# Shaping a minibinder against a nucleotidyltransferase

The target is a nucleotidyltransferase, possibly just one domain of it. The site is a stretch of β-strands bearing hydrophobic and charged side chains, next to a loop with two tryptophans.

Target sequence: MTQLLDPPQPLEVEVDDAGQPRHVQGRPLAGPVRPVVRWIIEVDWWTSSPVSREYWRVLLRERLMCEIYRDRAGGAWYLERVYD

Starting 86-residue minibinder: SYIKEAAKDALETVEKLGLDDGIKGVLVIDYGNDNYTLILAPSSSESVFKEGRYAKITPSKEFADFVLEQLEDGVKIFEVDLSKNQ

Predicted structure:
């Protein structure tokens, strides 16, 4: 089962020295994560209203696959998708 | 695979964020050292991406291959190889 969170939910993420996410804290999800896939999405990057997001697919608590992203403008993280 | 699923999600995200009318062209840029960029546009014109909004995905090679594999029929693919620049 796949669930898109709209709007994406704020998330606190701890990263390691290489910038890989290792722990998340948010509602309703919290725990250690294993990073699986990384990609960056940018839309209208040359304008005054760009979207710039660093995405990760992570495995939460070795059980729950999620997609999270960091808004690269402000550094805030969000939970966007959960695969249950 | 998990990478193929993530590539599908990235395409859905790009369409939601900036390419509501769909993707008509993709420019693949190979910078070398597994450094790729996909520029996705609502236009198939080689004068490139001057109509509407453009999106960019910065993937690994495997991720990029899955993105390209999952494009709708008729999307025009352009390739630029910058891996050897003199």

Every structure and binding outcome here is computed, not measured. Changes are always in the binder, and each mutant is built on and compared with the incumbent, the best design so far.

## The first helix, strands and loops

What does Ala6→Ser/Ala10→Leu/Arg53→Ala/Lys56→Arg do? Both alanines rest on target Trp39. Binder Arg53 pairs with target Asp44, while Lys56 pairs with target Glu42 and lies against Trp45.

Result: The mutant is predicted to bind much more weakly. Ser6 trades target Trp39 for hydrogen bonds to Arg57 and Glu67, and Ala53 trades its salt bridge for contact with target Trp46. Leu10 and Arg56 keep the old partners. The lost packing and charge pair may both matter.

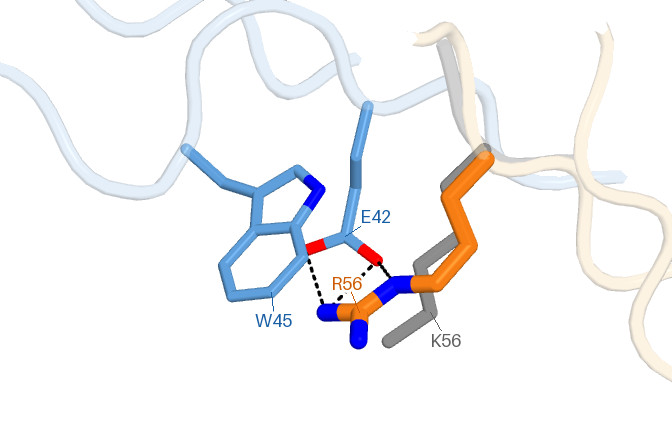
Lys56→Arg beside target Glu42 and Trp45, with the old side chain gray, the new one orange and target residues blue. These views use one predicted model apiece and draw its polar contacts as dashes; the text follows the consensus of the predictions, so the two can differ.

How does Leu27→Gln/Ile39→Leu/Gln70→Glu/Lys76→Thr fare? None of these residues has a lasting contact with the target.

Result: The set is predicted to be neutral, and the starting design remains the incumbent. The replacements also stay off the interface, which probably explains it, although binder Ile3 now reaches target Val37.

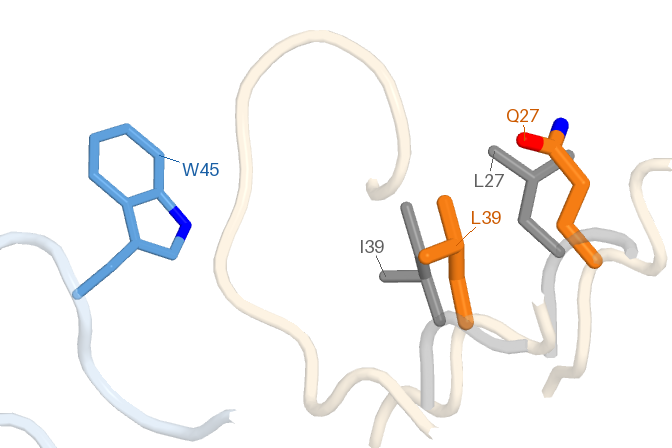
Ile39→Leu and Leu27→Gln, shown with target Trp45.

What about Ala6→Asp/Lys16→Tyr/Leu17→Glu/Arg53→Leu? Ala6 sits on target Trp39 and Leu17 on Val43 and Val51. Lys16 and binder Arg53 form salt bridges to target Asp6 and Asp44, respectively.

Result: This is predicted to be very harmful, with no reliable bound structure. Removing two charge pairs while charging two hydrophobic contacts offers several possible causes.

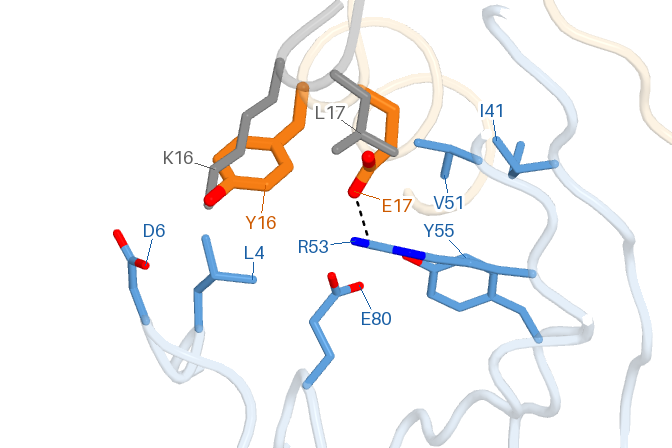
Leu17→Glu and Lys16→Tyr, with target residues including Asp6, Val51 and Arg53.

What happens with Ile39→Val/Ile57→Tyr? Binder Ile39 has no steady partner, and Ile57 only grazes target Ile40 and Ile41.

Result: Binding is predicted to be far weaker, and the model cannot place the binder with confidence. These sparse contacts do not explain it, though tyrosine might crowd the neighbouring strands.

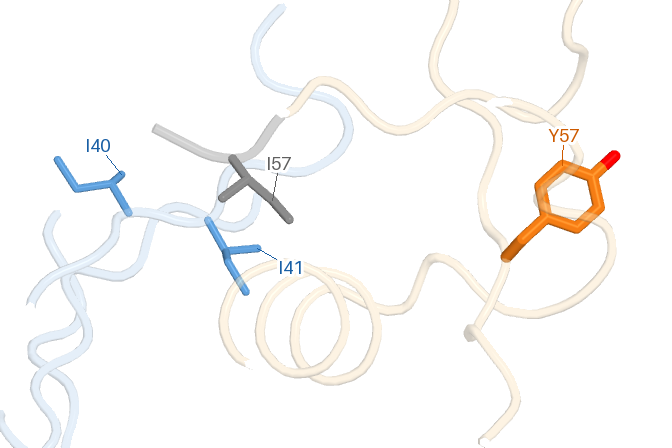
Ile57→Tyr, overlaid on the earlier design's pose, near target Ile40 and Ile41.

What comes of Glu5→Ile/Leu17→Phe? Glu5 makes a salt bridge with target Arg57, and Leu17 leans on target Val43 and Val51.

Result: The pair is predicted to be strongly deleterious, leaving the binding geometry uncertain. Isoleucine cannot pair with arginine, a plausible cost that is not separated from the other change.

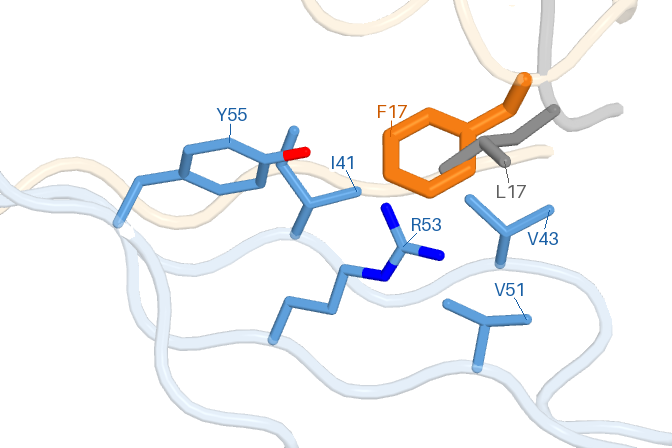
Leu17→Phe among target Ile41, Val43, Val51, Arg53 and Tyr55.

How does Tyr2→Phe/Ile3→Met/Ala6→Lys/Ala10→Lys compare? Tyr2 covers target Val36 and Met65, and its backbone hydrogen-bonds to target Arg57. Ile3 brushes target Val37, and both alanines face Trp39.

Result: It is predicted to bind much more weakly, and no dependable complex emerges. Two long, positive side chains may fit poorly against a tryptophan close to the target's arginines.

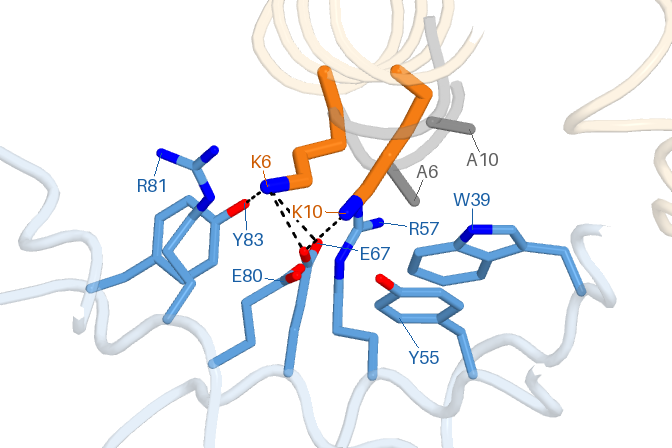
Ala6→Lys and Ala10→Lys, with target residues including Trp39, Arg57 and Arg81.

What follows from Tyr2→Asn/Asp9→Glu/Leu17→His/Tyr54→Lys? Tyr2 packs against target Val36 and Met65, Leu17 against Val43 and Val51, and Tyr54 against Trp45. Asp9 bridges target Arg57 and Arg81 and hydrogen-bonds to Tyr83, close to the like-charged Glu67.

Result: The combination is predicted to be very harmful, and its placement is unresolved. Lengthening Asp9 could upset its polar network, but three packing residues change too.

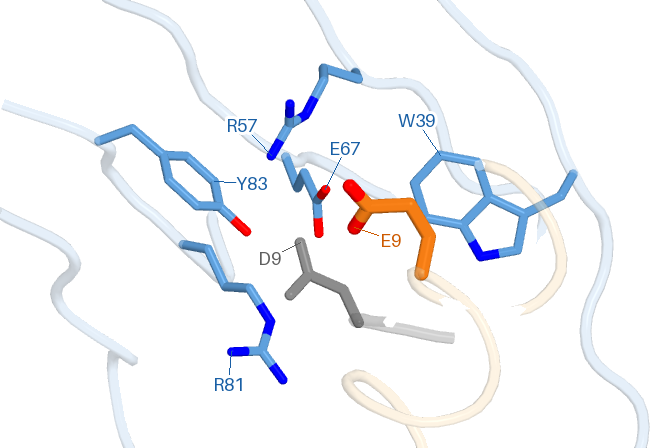
Asp9→Glu, overlaid on the earlier design's pose, with target Arg57, Glu67, Arg81 and Tyr83.

What is the effect of Ala6→Arg/Tyr54→Ile? Ala6 contacts target Trp39, and Tyr54 contacts target Trp45.

Result: Much weaker binding is predicted, without a trustworthy pose. Arginine may be too large for alanine's place, and the lost aromatic ring could also contribute.

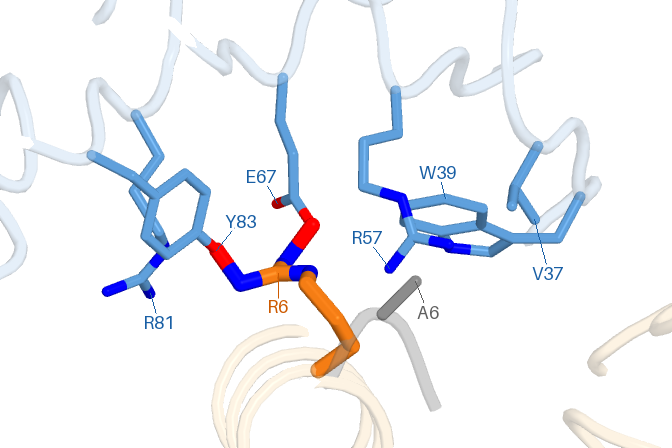
Ala6→Arg, with target residues including Val37, Trp39 and Arg57.

## The two ends of the first helix

What does Tyr2→Gly/Ala10→Trp bring? Tyr2 lies over target Val36 and Met65, and Ala10 over Trp39.

Result: The mutant is predicted to be severely deleterious, with no convincing docked arrangement. Glycine removes packing and favors helices poorly, while tryptophan may overfill the space beside target Trp39.

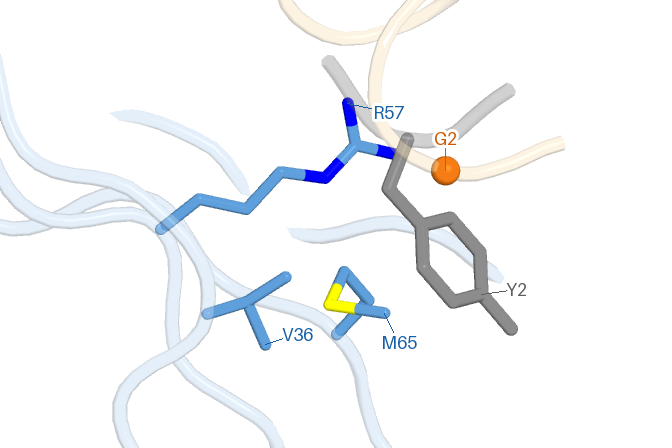
Tyr2→Gly beside target Val36, Arg57 and Met65.

And Tyr2→Ile/Glu15→Arg/Lys16→Arg/Gly18→Ala? Tyr2 touches target Val36, Arg57 and Met65, and Lys16 pairs with target Asp6. Glu15 has no regular partner, and Gly18 skims target Val43.

Result: This mutant is predicted to bind more tightly and becomes the incumbent. Ile2 keeps tyrosine's contacts and adds packing on target Arg57. Arg16 reaches target Leu4 and pairs with Glu80, despite nearby Arg81. Ala18 meets target Val43, while Arg15 stays free. Extra packing at both helix ends may account for the gain.

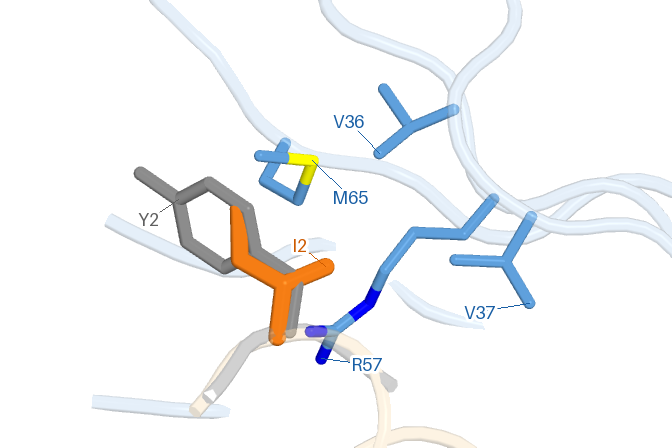
Tyr2→Ile with target Val36, Val37, Arg57 and Met65.

## The helix face and the third strand

How does Thr13→Asn/Arg53→Lys fare? Thr13 packs against target Ile41 and hydrogen-bonds to Glu80. Binder Arg53 now rests on target Trp46.

Result: The pair is predicted to be harmful. Lys53 keeps its contact. Asn13 hydrogen-bonds to target Tyr55, Glu80 and Arg81 but leaves Ile41, and binder Arg16 loses target Leu4. The added hydrogen bonds apparently do not repay the lost packing.

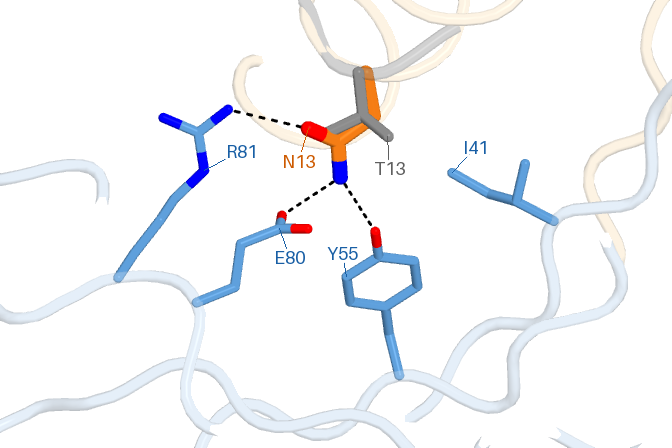
Thr13→Asn with target Ile41, Tyr55, Glu80 and Arg81.

What about Ala10→Glu/Ile57→Asn? Ala10 sits on target Trp39, and Ile57 lightly touches target Trp39, Ile40 and Ile41.

Result: Binding is predicted to be far weaker, and no pose is credible. Both changes put polar groups against a hydrophobic patch, where shedding their water is probably costly.

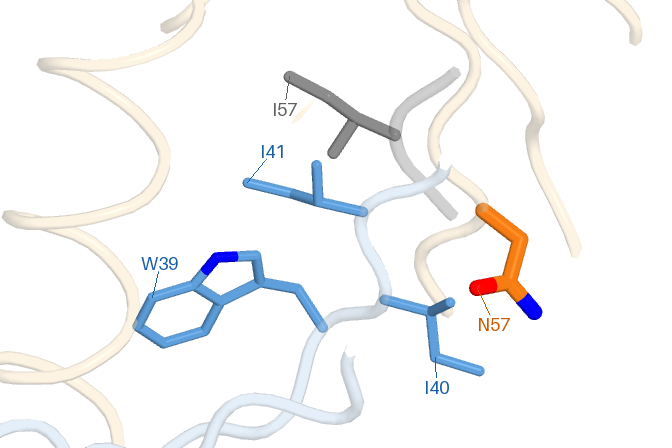
Ile57→Asn, overlaid on the earlier design's pose, with target Trp39, Ile40 and Ile41.

What happens with Ala6→Asp/Gly52→Ala/Arg53→Ile/Tyr54→Val? Ala6 meets target Trp39, and binder Arg53 meets target Trp46. Gly52 makes no lasting contact, and Tyr54 grazes target Trp45 and Trp46.

Result: The mutant is predicted to bind more weakly. Asp6 keeps target Trp39 and pairs with Arg57, but approaches the negative Glu67. Val54 packs on target Trp45, Ala52 brushes Trp46, and Ile53 disengages. Binder Ile2 loses target Met65 and its backbone bond to Arg57, suggesting the helix sits less well.

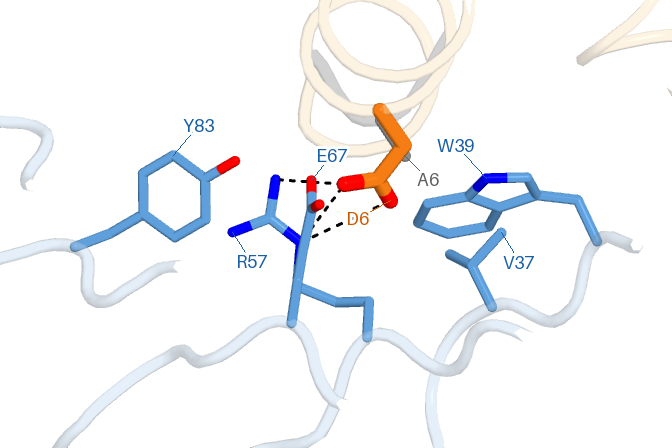
Ala6→Asp, with target residues including Trp39, Arg57 and Glu67.

What does Leu17→Phe/Phe63→Leu do? Leu17 contacts target Val43, while Phe63, in the third helix, covers target Val37 and Trp39.

Result: The pair is predicted to be harmless but is not carried forward. Phe17 spreads over target Val43, Val51 and Arg53, whereas Leu63 keeps only Trp39, so gain and loss may cancel. This tolerance casts suspicion on Glu5→Ile in the earlier Phe17 mutant, though the background differs.

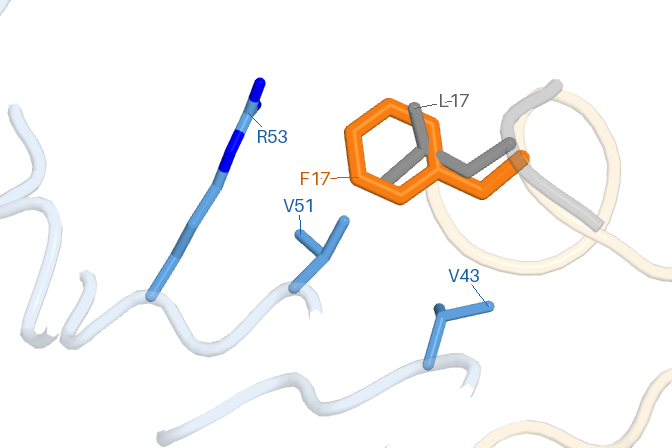
Leu17→Phe with target Val43, Val51 and Arg53.

How does Glu5→Leu/Asp9→Glu/Ala10→Ser/Phe63→Trp compare? Glu5 pairs with target Arg57. Asp9 pairs with target Arg81, packs against Glu67 and hydrogen-bonds to Tyr83. Ala10 touches target Trp39, and Phe63 both Val37 and Trp39.

Result: It is predicted to be highly deleterious. Ser10 and Trp63 retain their contacts, but Leu5 gives up the salt bridge, and Glu9 keeps its charge pair while losing the hydrogen bond. The thinner polar network is a likely contributor.

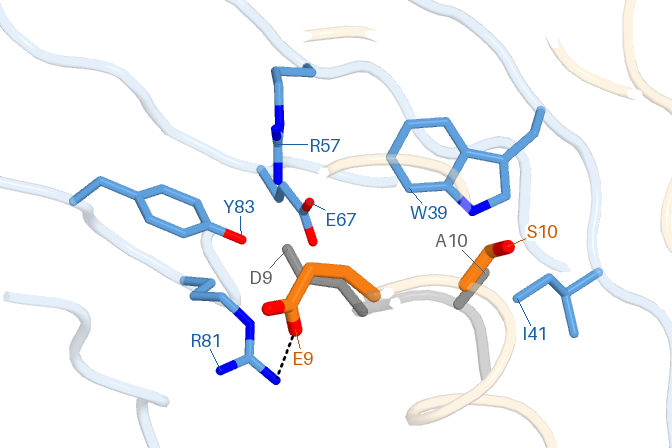
Asp9→Glu and Ala10→Ser, with target residues including Trp39, Arg81 and Tyr83.

## The rim of the interface

What comes of Ile2→Glu/Pro59→Met? Ile2 packs against target Val36, Arg57 and Met65, with a backbone bond to Arg57. Pro59 has no steady partner.

Result: The pair is predicted to be beneficial, giving a new incumbent. Glu2 keeps the packing and takes over from Glu5 in pairing with target Arg57, while Met59 just reaches Trp39. Binder Ala6 gains target Val37, Ile57 settles on target Trp39, and binder Arg53 pairs with target Asp44. Either change could be behind this seemingly closer fit.

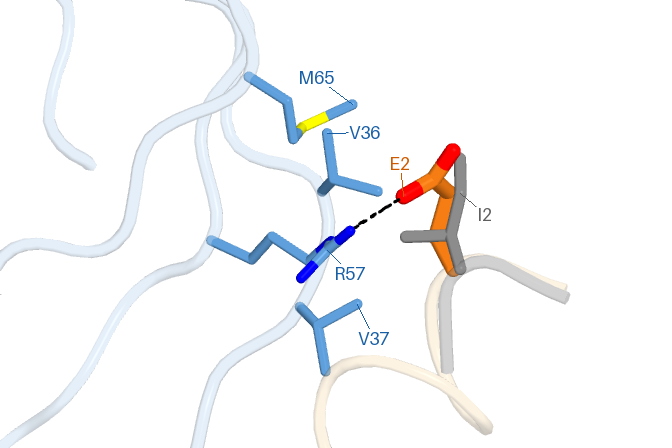
Ile2→Glu with target Val36, Val37, Arg57 and Met65.

What is the effect of Leu17→Glu/Tyr54→Lys? Leu17 rests on target Val43, and Tyr54 on target Trp45 and Trp46.

Result: This is predicted to be neutral, so the incumbent stays. Glu17 exchanges packing for a salt bridge to target Arg53, though near Glu80, and binder Arg53 loses target Asp44. Lys54 lies along both tryptophans, its long chain perhaps standing in for the ring.

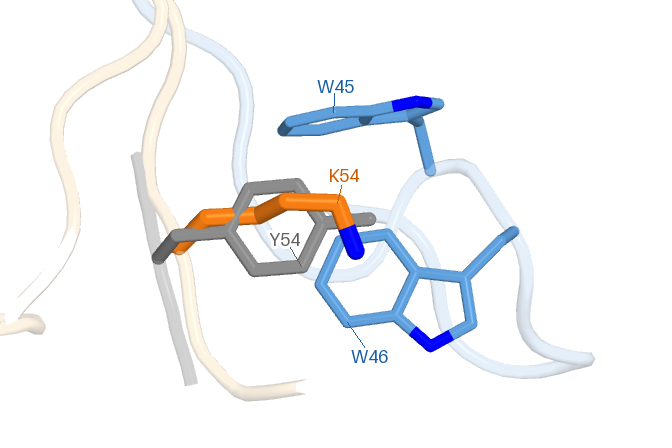
Tyr54→Lys against target Trp45 and Trp46.

What about Ile3→Val/Ala6→Glu/Arg16→Leu/Gly52→Ala? Ile3 skims target Val37, and Gly52 skims Trp46. Ala6 packs on target Val37 and Trp39, while Arg16 touches target Leu4 and pairs with Glu80.

Result: Weaker binding is predicted. Val3 packs on target Val37 and Ala52 changes little, but Leu16 loses contact. Glu6 keeps its packing and pairs with target Arg57, while Glu2 loses that bridge along with target Val36 and Met65. The two glutamates may compete for one arginine.

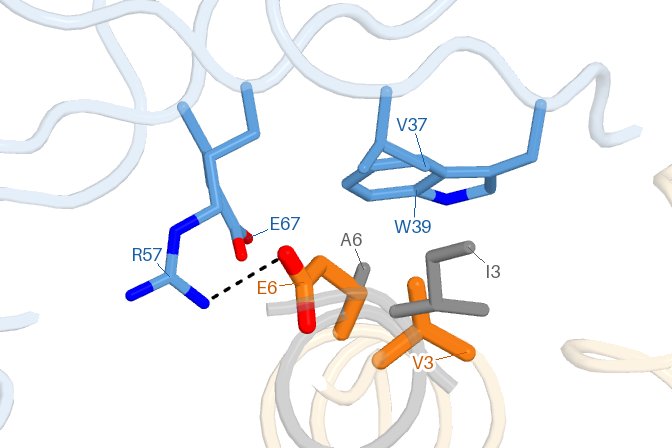
Ala6→Glu and Ile3→Val, with target Val37, Trp39, Arg57 and Glu67.

## The assembled interface

The best design carries Tyr2→Glu/Glu15→Arg/Lys16→Arg/Gly18→Ala/Pro59→Met. It has a confidently modelled interface and is predicted to bind much more tightly than the start.

Final sequence: SEIKEAAKDALETVRRLALDDGIKGVLVIDYGNDNYTLILAPSSSESVFKEGRYAKITMSKEFADFVLEQLEDGVKIFEVDLSKNQ

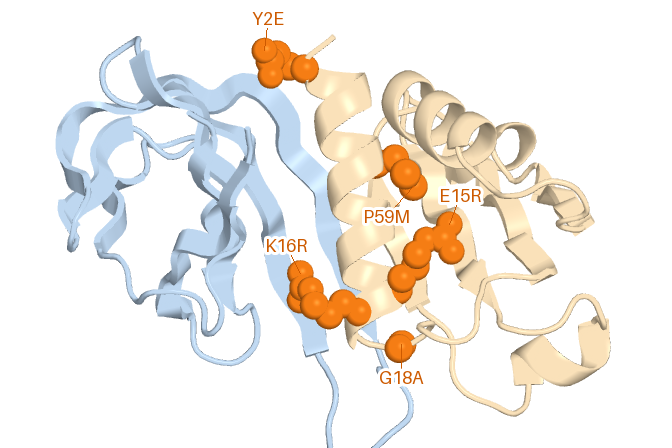
The final complex, with the target pale blue, the binder pale orange and side chains that differ from the start as orange spheres.

The predictions favor a compact hydrophobic centre. Binder Ala6, Ala10, Ile57 and Phe63 surround target Trp39, while Thr13 and Val14 cover target Ile41, and Leu17 and Ala18 meet Val43. The backbones of binder Lys56 and Thr58 pair with target Glu42 and Ile40, like adjoining strands of a sheet.

Around this centre, they favor matched charges: binder Glu2 and Asp9 for target Arg57, Glu12 for Arg81, Arg16 for Glu80, Lys56 for Glu42, and binder Arg53 for target Asp44. Asp9 also hydrogen-bonds to target Tyr83. Binder positions 17 and 54 accept varied side chains in the improved designs.

The predictions argue against bulky or polar replacements for Ala6, Ala10 and Ile57, lengthening Asp9, making Glu5 hydrophobic, or trading Thr13's packing for hydrogen bonds. Every mutant combines changes, so these preferences remain inferences.